Designing a minibinder for a RelE/ParE family toxin

An aspartate stands on a helix in the middle of this binding site, its negative charge exposed beside nonpolar side chains. It belongs to the target, a type II toxin-antitoxin system RelE/ParE family toxin from Burkholderiaceae, whose sequence here may represent a single domain. The binder is a helical protein of 85 residues.

Target sequence: MERYFMSRTSAVGLLVDTRQTVAKDLHDKPAHDASRQQQMLQDLDRLLLDVRIGRTREFEIETPNRIHVIVSD

Starting binder: MLDVKEEIELLLEQDPNPKEFLEILIKRRAKRFLYLLEKYRDALESGDEKSKKEIKSIEKEIEKNASRMAFLFGLYKKTIEEEEQ

All structures are computed, and so is every verdict on whether a change helps binding; nothing is measured. Each round alters the baseline, meaning the best design so far.

Round 1. What is the verdict on binder change E61Y: a help, a hindrance, or neither? Result: Neither, as predicted binding is about the same. On binder helix 3, E61 lies close to the like charges of target D25 and D28. Tyrosine removes that charge and packs against both, while binder D15 and R28 lose their packing on target T9 and P64, respectively. Any relief from repulsion may be offset by those losses. The baseline stays.

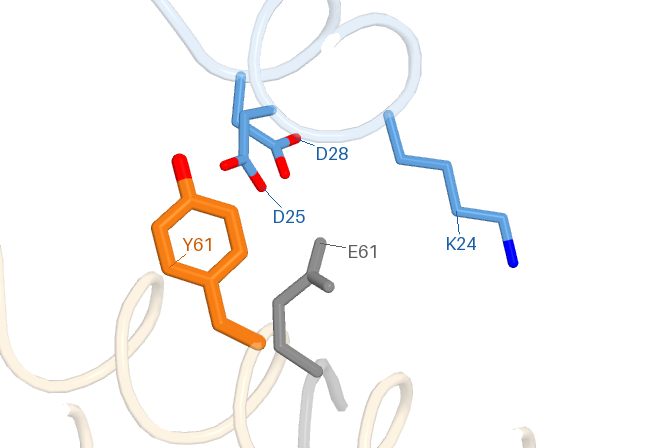
E61Y beside target K24, D25 and D28, with the old side chain in gray, the new one in orange and target residues in blue. Each close-up shows one of several predicted models, with close polar atoms joined by dashes; the text follows the consensus of the predictions, so the two can differ.

Round 2. If the V4T variant were built, would it beat the baseline? Result: Probably not; they are predicted to be about even. Binder V4, on helix 1, rests against target V16 and Q20. Threonine has nearly the same branched shape and keeps this packing, which may explain the tolerance. Binder R68 loses its hydrogen bond to target Q20 without evident cost. The change is dropped.

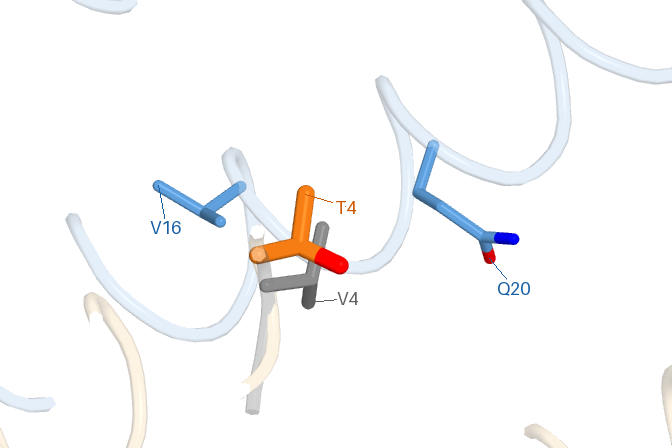
V4T with target V16 and Q20.

Round 3. How would E7V+K27Y+R28V alter the binder's engagement with the target? Result: It is predicted to weaken engagement. In the baseline, binder E7 on helix 1 packs against target V16, and K27 on helix 2 only grazes target Y4. Neighboring R28 lies against target L14, P64 and I67 and hydrogen-bonds to the backbone of target T63. The variant cannot be placed reliably on the target. Valine may be too short to replace R28, but the three changes cannot be judged separately. None is kept.

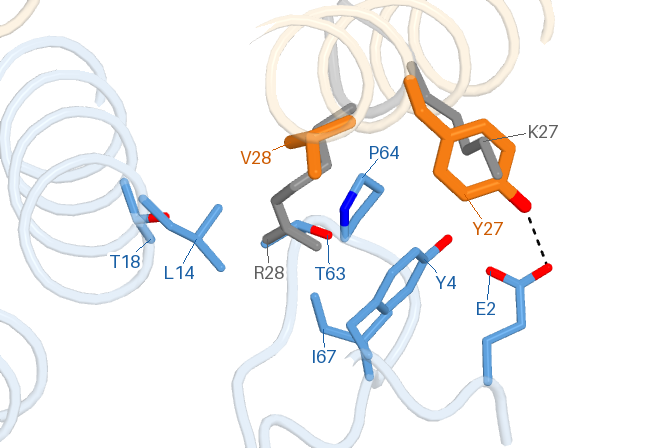
R28V and K27Y with target E2, Y4, L14, T18, T63, P64 and I67.

Round 4. Is K27E+R32Q+K64L a help, a hindrance, or neither? Result: Neither, by prediction. Binder E27 hydrogen-bonds to target Y4 but brings a negative charge near target E2. Also on helix 2, Q32 still packs on target P64, but lacks the arginine's contact with target T21 and its salt bridge to target D25. On helix 3, L64 packs against target K24, where lysine placed like charges together. Binder R29 loses its hydrogen bond to target Q20. Gains and losses may cancel, and the baseline stands.

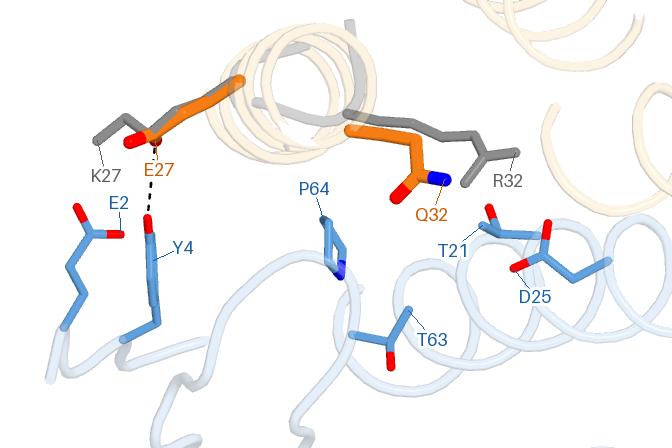
R32Q and K27E with target E2, Y4, T21, D25, T63 and P64.

Round 5. Would a binder carrying R29Q outdo the baseline? Result: Probably not; it is predicted to fall short. From helix 2, binder R29 forms a salt bridge with the central aspartate, target D17, and a hydrogen bond with target Q20. Glutamine, shorter and uncharged, only brushes target D17 and T21. Binder K27 gains a salt bridge to target E2, while binder D15 loses a hydrogen bond to the backbone of target S10. The missing charge pair at D17 is the likeliest cause, and arginine stays.

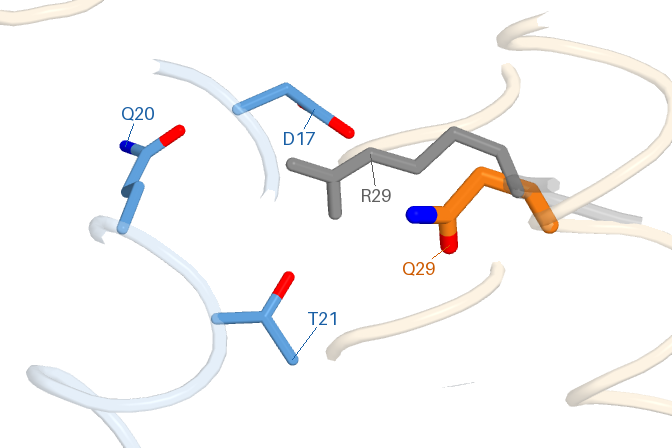
R29Q with target D17, Q20 and T21.

Round 6. What would K31R do to engagement? Result: Modelled engagement weakens. Binder K31, on helix 2, packs against target N65. Arginine keeps that contact and adds a salt bridge to target E2 and a hydrogen bond to target Y4. However, binder R28 lets go of target P64 and the T63 backbone, bonding to target T18 instead, and binder R29 loses its bond to target Q20. Disturbing these neighbors may cost more than the additions are worth, though the contacts do not settle it. Lysine is retained.

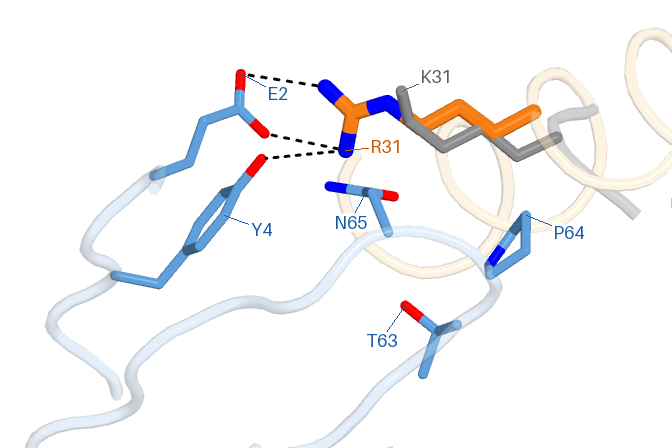
K31R with target E2, Y4, T63, P64 and N65.

Round 7. How should D15Y+R29K+R68L be judged: help, hindrance, or neither? Result: A large hindrance to predicted binding. Binder D15, in the loop after helix 1, packs on target T9 and hydrogen-bonds to the side chain and backbone of target S10. Binder R29 and R68, the latter on helix 3, each engage target D17 and Q20. No trustworthy bound arrangement emerges for the variant. Lysine keeps the charge with less reach, leucine has no charge, and tyrosine is bulky, so any of them could contribute. All are discarded.

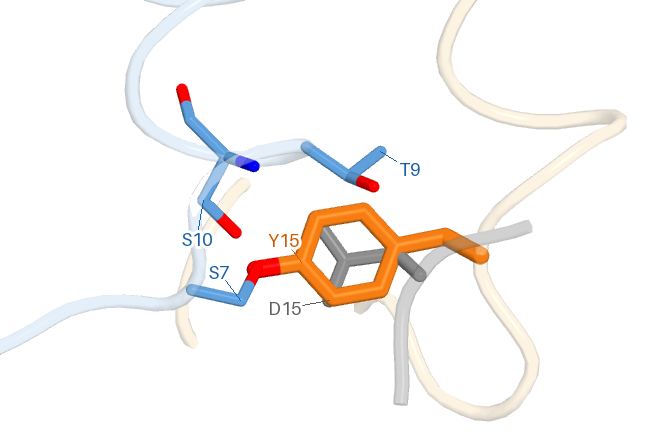
D15Y, with the variant laid onto the baseline's pose, beside target S7, T9 and S10.

Round 8. Assuming D15S+I24V+R68L were made, would it bind better than the baseline? Result: Probably not; it is expected to bind less well. Serine shortens and neutralizes the binder side chain that bonds to target S10. Valine trims binder I24, which packs from helix 2 onto target Y4, and leucine again removes a positive partner of target D17. The variant's position on the target is uncertain, so its contacts cannot be read and no single change can be blamed. The baseline remains.

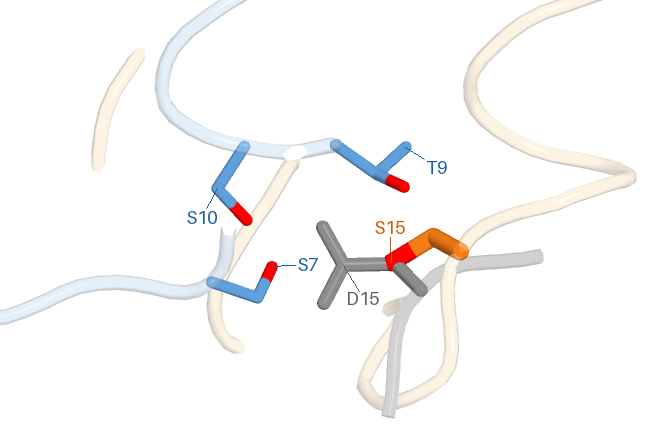
D15S with target S7, T9 and S10.

Round 9. How would engagement respond to E7K+R32P+E61R? Result: It weakens greatly in the prediction, with no dependable pose. The changes reverse the charges of binder E7, beside target V16, and binder E61, near target D25 and D28. They also remove binder R32, which packs on target T21 and P64 and pairs with D25. Proline lacks a backbone hydrogen-bond donor and could distort helix 2, making it a plausible but unproven culprit. The set is rejected.

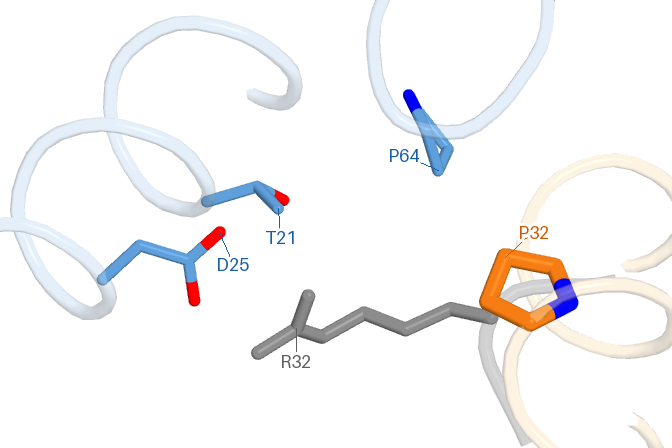
R32P with target T21, D25 and P64.

Round 10. Does R29M help, hinder, or do neither? Result: It is predicted to hinder binding severely. Methionine is long and flexible, but cannot reproduce binder R29's salt bridge to target D17 or its hydrogen bond to target Q20. No convincing complex is obtained. Length alone appears insufficient here, and the change is set aside.

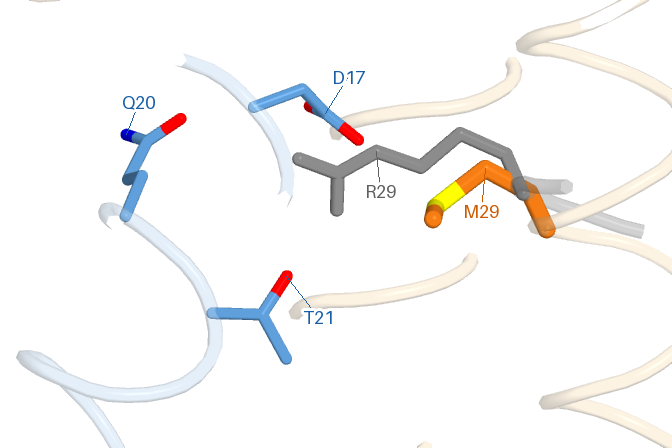
R29M with target D17, Q20 and T21.

Round 11. If built, would R29L surpass the baseline? Result: Probably not; predicted binding falls far short, again without a reliable pose. Leucine puts a nonpolar group where binder R29 meets target D17 and Q20. Glutamine, methionine and leucine all lack the charge and all fare worse. Glutamine loses least, perhaps because a polar group suits these surroundings better. R29 stays.

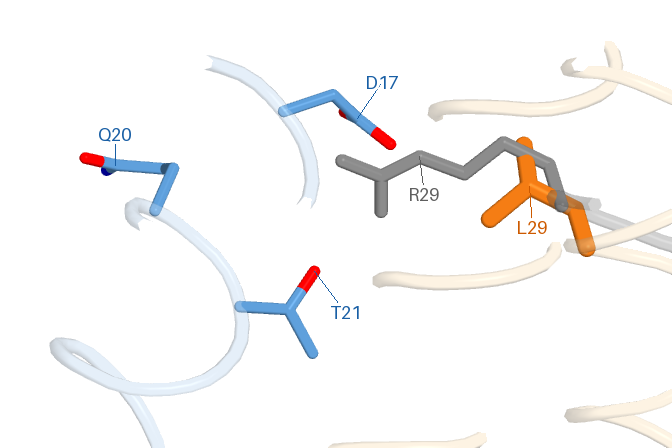
R29L with target D17, Q20 and T21.

Round 12. How would F21L affect engagement? Result: It strengthens predicted engagement. Binder F21, on helix 2, packs against target S10 and G13. Leucine touches target S10 and L14 instead, and binder I8 on helix 1 now reaches target G13 and V16. Binder K27 gains a salt bridge to target E2, although binder D15 loses its bond to the target S10 backbone. The smaller side chain may let the helices settle closer around G13, which has no side chain to hold them off. This variant becomes the baseline.

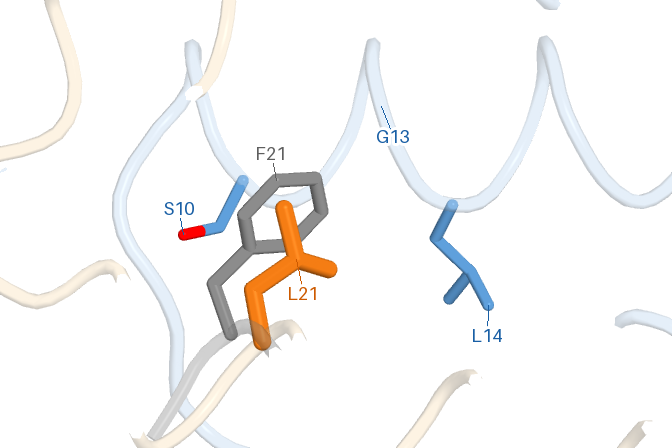
F21L with target S10, G13 and L14.

Round 13. What is the verdict on E61R: help, hindrance, or neither? Result: A large help to predicted binding. In this baseline, binder E61 sits near the like charge of target D28. Arginine packs on target D25 and D28 and forms a salt bridge with D25, despite approaching positive target K29. Binder K64 now pairs with target D28, and binder Y35 packs on target P64. Binder R28 and K31 lose contact with P64, and R28 also releases the target N65 backbone. Since neutral tyrosine brought no gain on the earlier baseline, positive charge probably matters here. The drop in round 9 likely came from the accompanying changes. E61R joins F21L in the baseline.

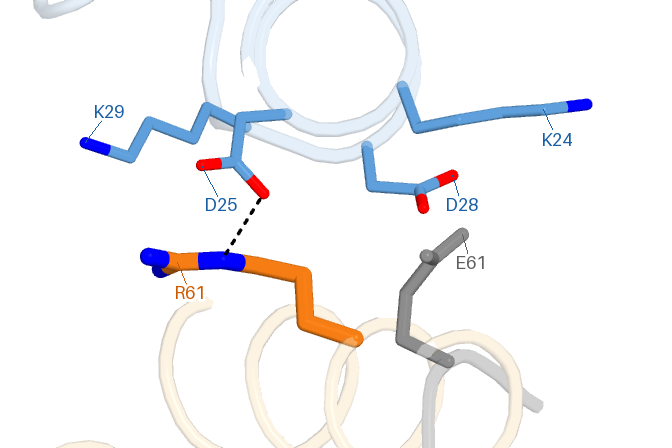
E61R with target K24, D25, D28 and K29.

Round 14. Would the R28F variant beat the baseline if it were made? Result: Probably not; the computed binding is about even. Here binder R28 packs on target L14, I61 and I67. Phenylalanine keeps L14 and I67 and trades I61 for target Y4 and T63. Binder E20 gains hydrogen bonds to target S10 and the S7 backbone, and binder V4 regains target V16. Meanwhile binder I8 loses its packing and binder D15 its bond to S10. Position 28 seems to need bulk more than charge. The baseline keeps arginine.

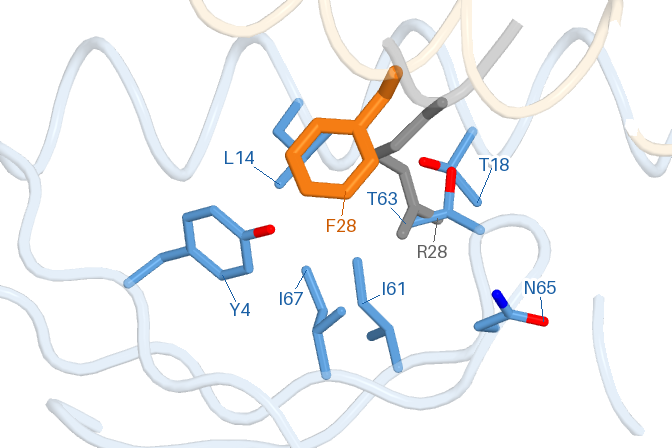
R28F with target Y4, L14, T18, I61, T63, N65 and I67.

Round 15. How would V4T alter engagement in the present baseline? Result: Predicted engagement is essentially unchanged. Binder V4 packs on target Q20, whereas threonine makes no lasting contact. Binder L11 gains packing on target V16 and loses it on T9. As in round 2, this position appears tolerant, and the change is not adopted.

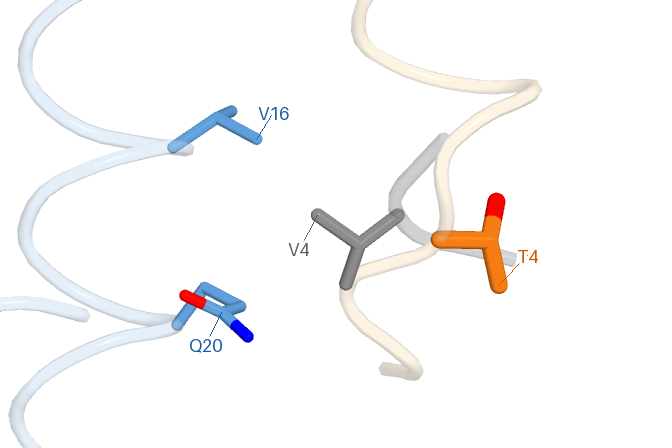
V4T with target V16 and Q20.

Round 16. Is D3T+E9L+K64D a help, a hindrance, or neither? Result: A help, according to the prediction. Binder positions 3, in the opening loop, and 9, on helix 1, make no persistent target contact before or after. Binder K64 pairs with target D28 but lies against the like charge of target K24. Aspartate gives up that pairing, still packs on K24 and hydrogen-bonds to target Q20. Binder R28 gains packing on target P64 and hydrogen bonds to N65. Lost are binder L21's contact with target L14, binder R29's bond to target T21 and binder Y35's packing on P64. Aspartate plausibly suits the K24 surroundings, but no change can take sole credit. All three are carried forward.

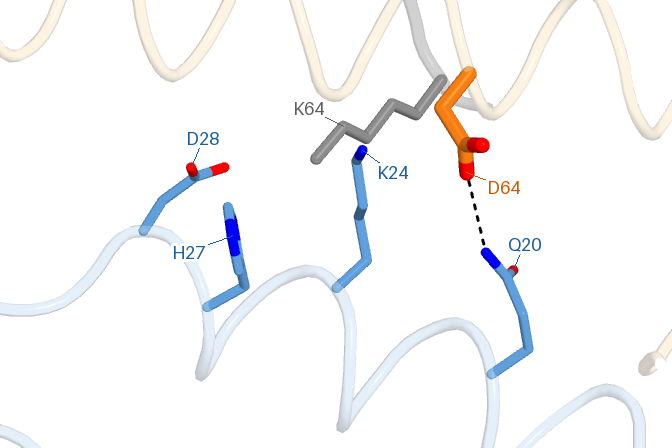
K64D with target Q20, K24, H27 and D28.

The best design overall carries D3T+E9L+F21L+E61R+K64D. It is predicted to bind far better than the starting design, with a confidently modelled interface.

Final binder: MLTVKEEILLLLEQDPNPKELLEILIKRRAKRFLYLLEKYRDALESGDEKSKKEIKSIEKRIEDNASRMAFLFGLYKKTIEEEEQ

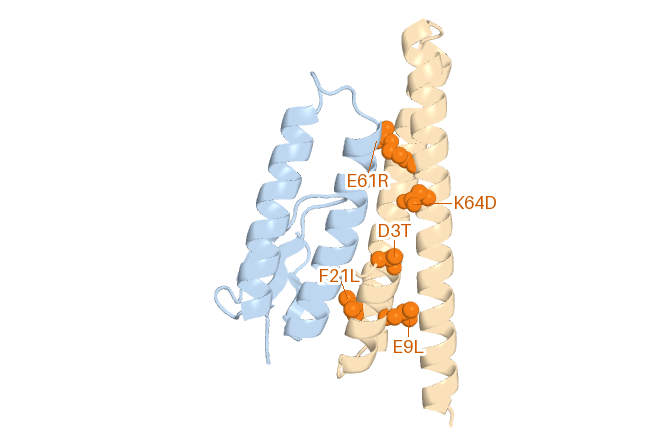
The whole final complex, with the target in pale blue, the binder in pale orange and side chains that differ from the start as orange spheres.

The predictions favor arginine at binder position 29, facing target D17 and Q20, and at position 61, facing the acidic patch of target D25 and D28. Binder R32 and K60 also pair with that patch in the final model. They favor leucine over phenylalanine at binder position 21, with binder I8, L11 and L25 covering the target helix from T9 to D17. Binder position 28 appears to want a large side chain against target L14 and I67, and either arginine or phenylalanine serves. Aspartate at binder position 64, near target Q20 and K24, is favored only as part of a combined change, while position 4 accepts valine or threonine.

The predictions argue against uncharged residues at binder position 29, glutamate at 61 and arginine at 31. Proline within helix 2 and replacement of binder D15 or R68 also call for caution, though these are tested only in combinations.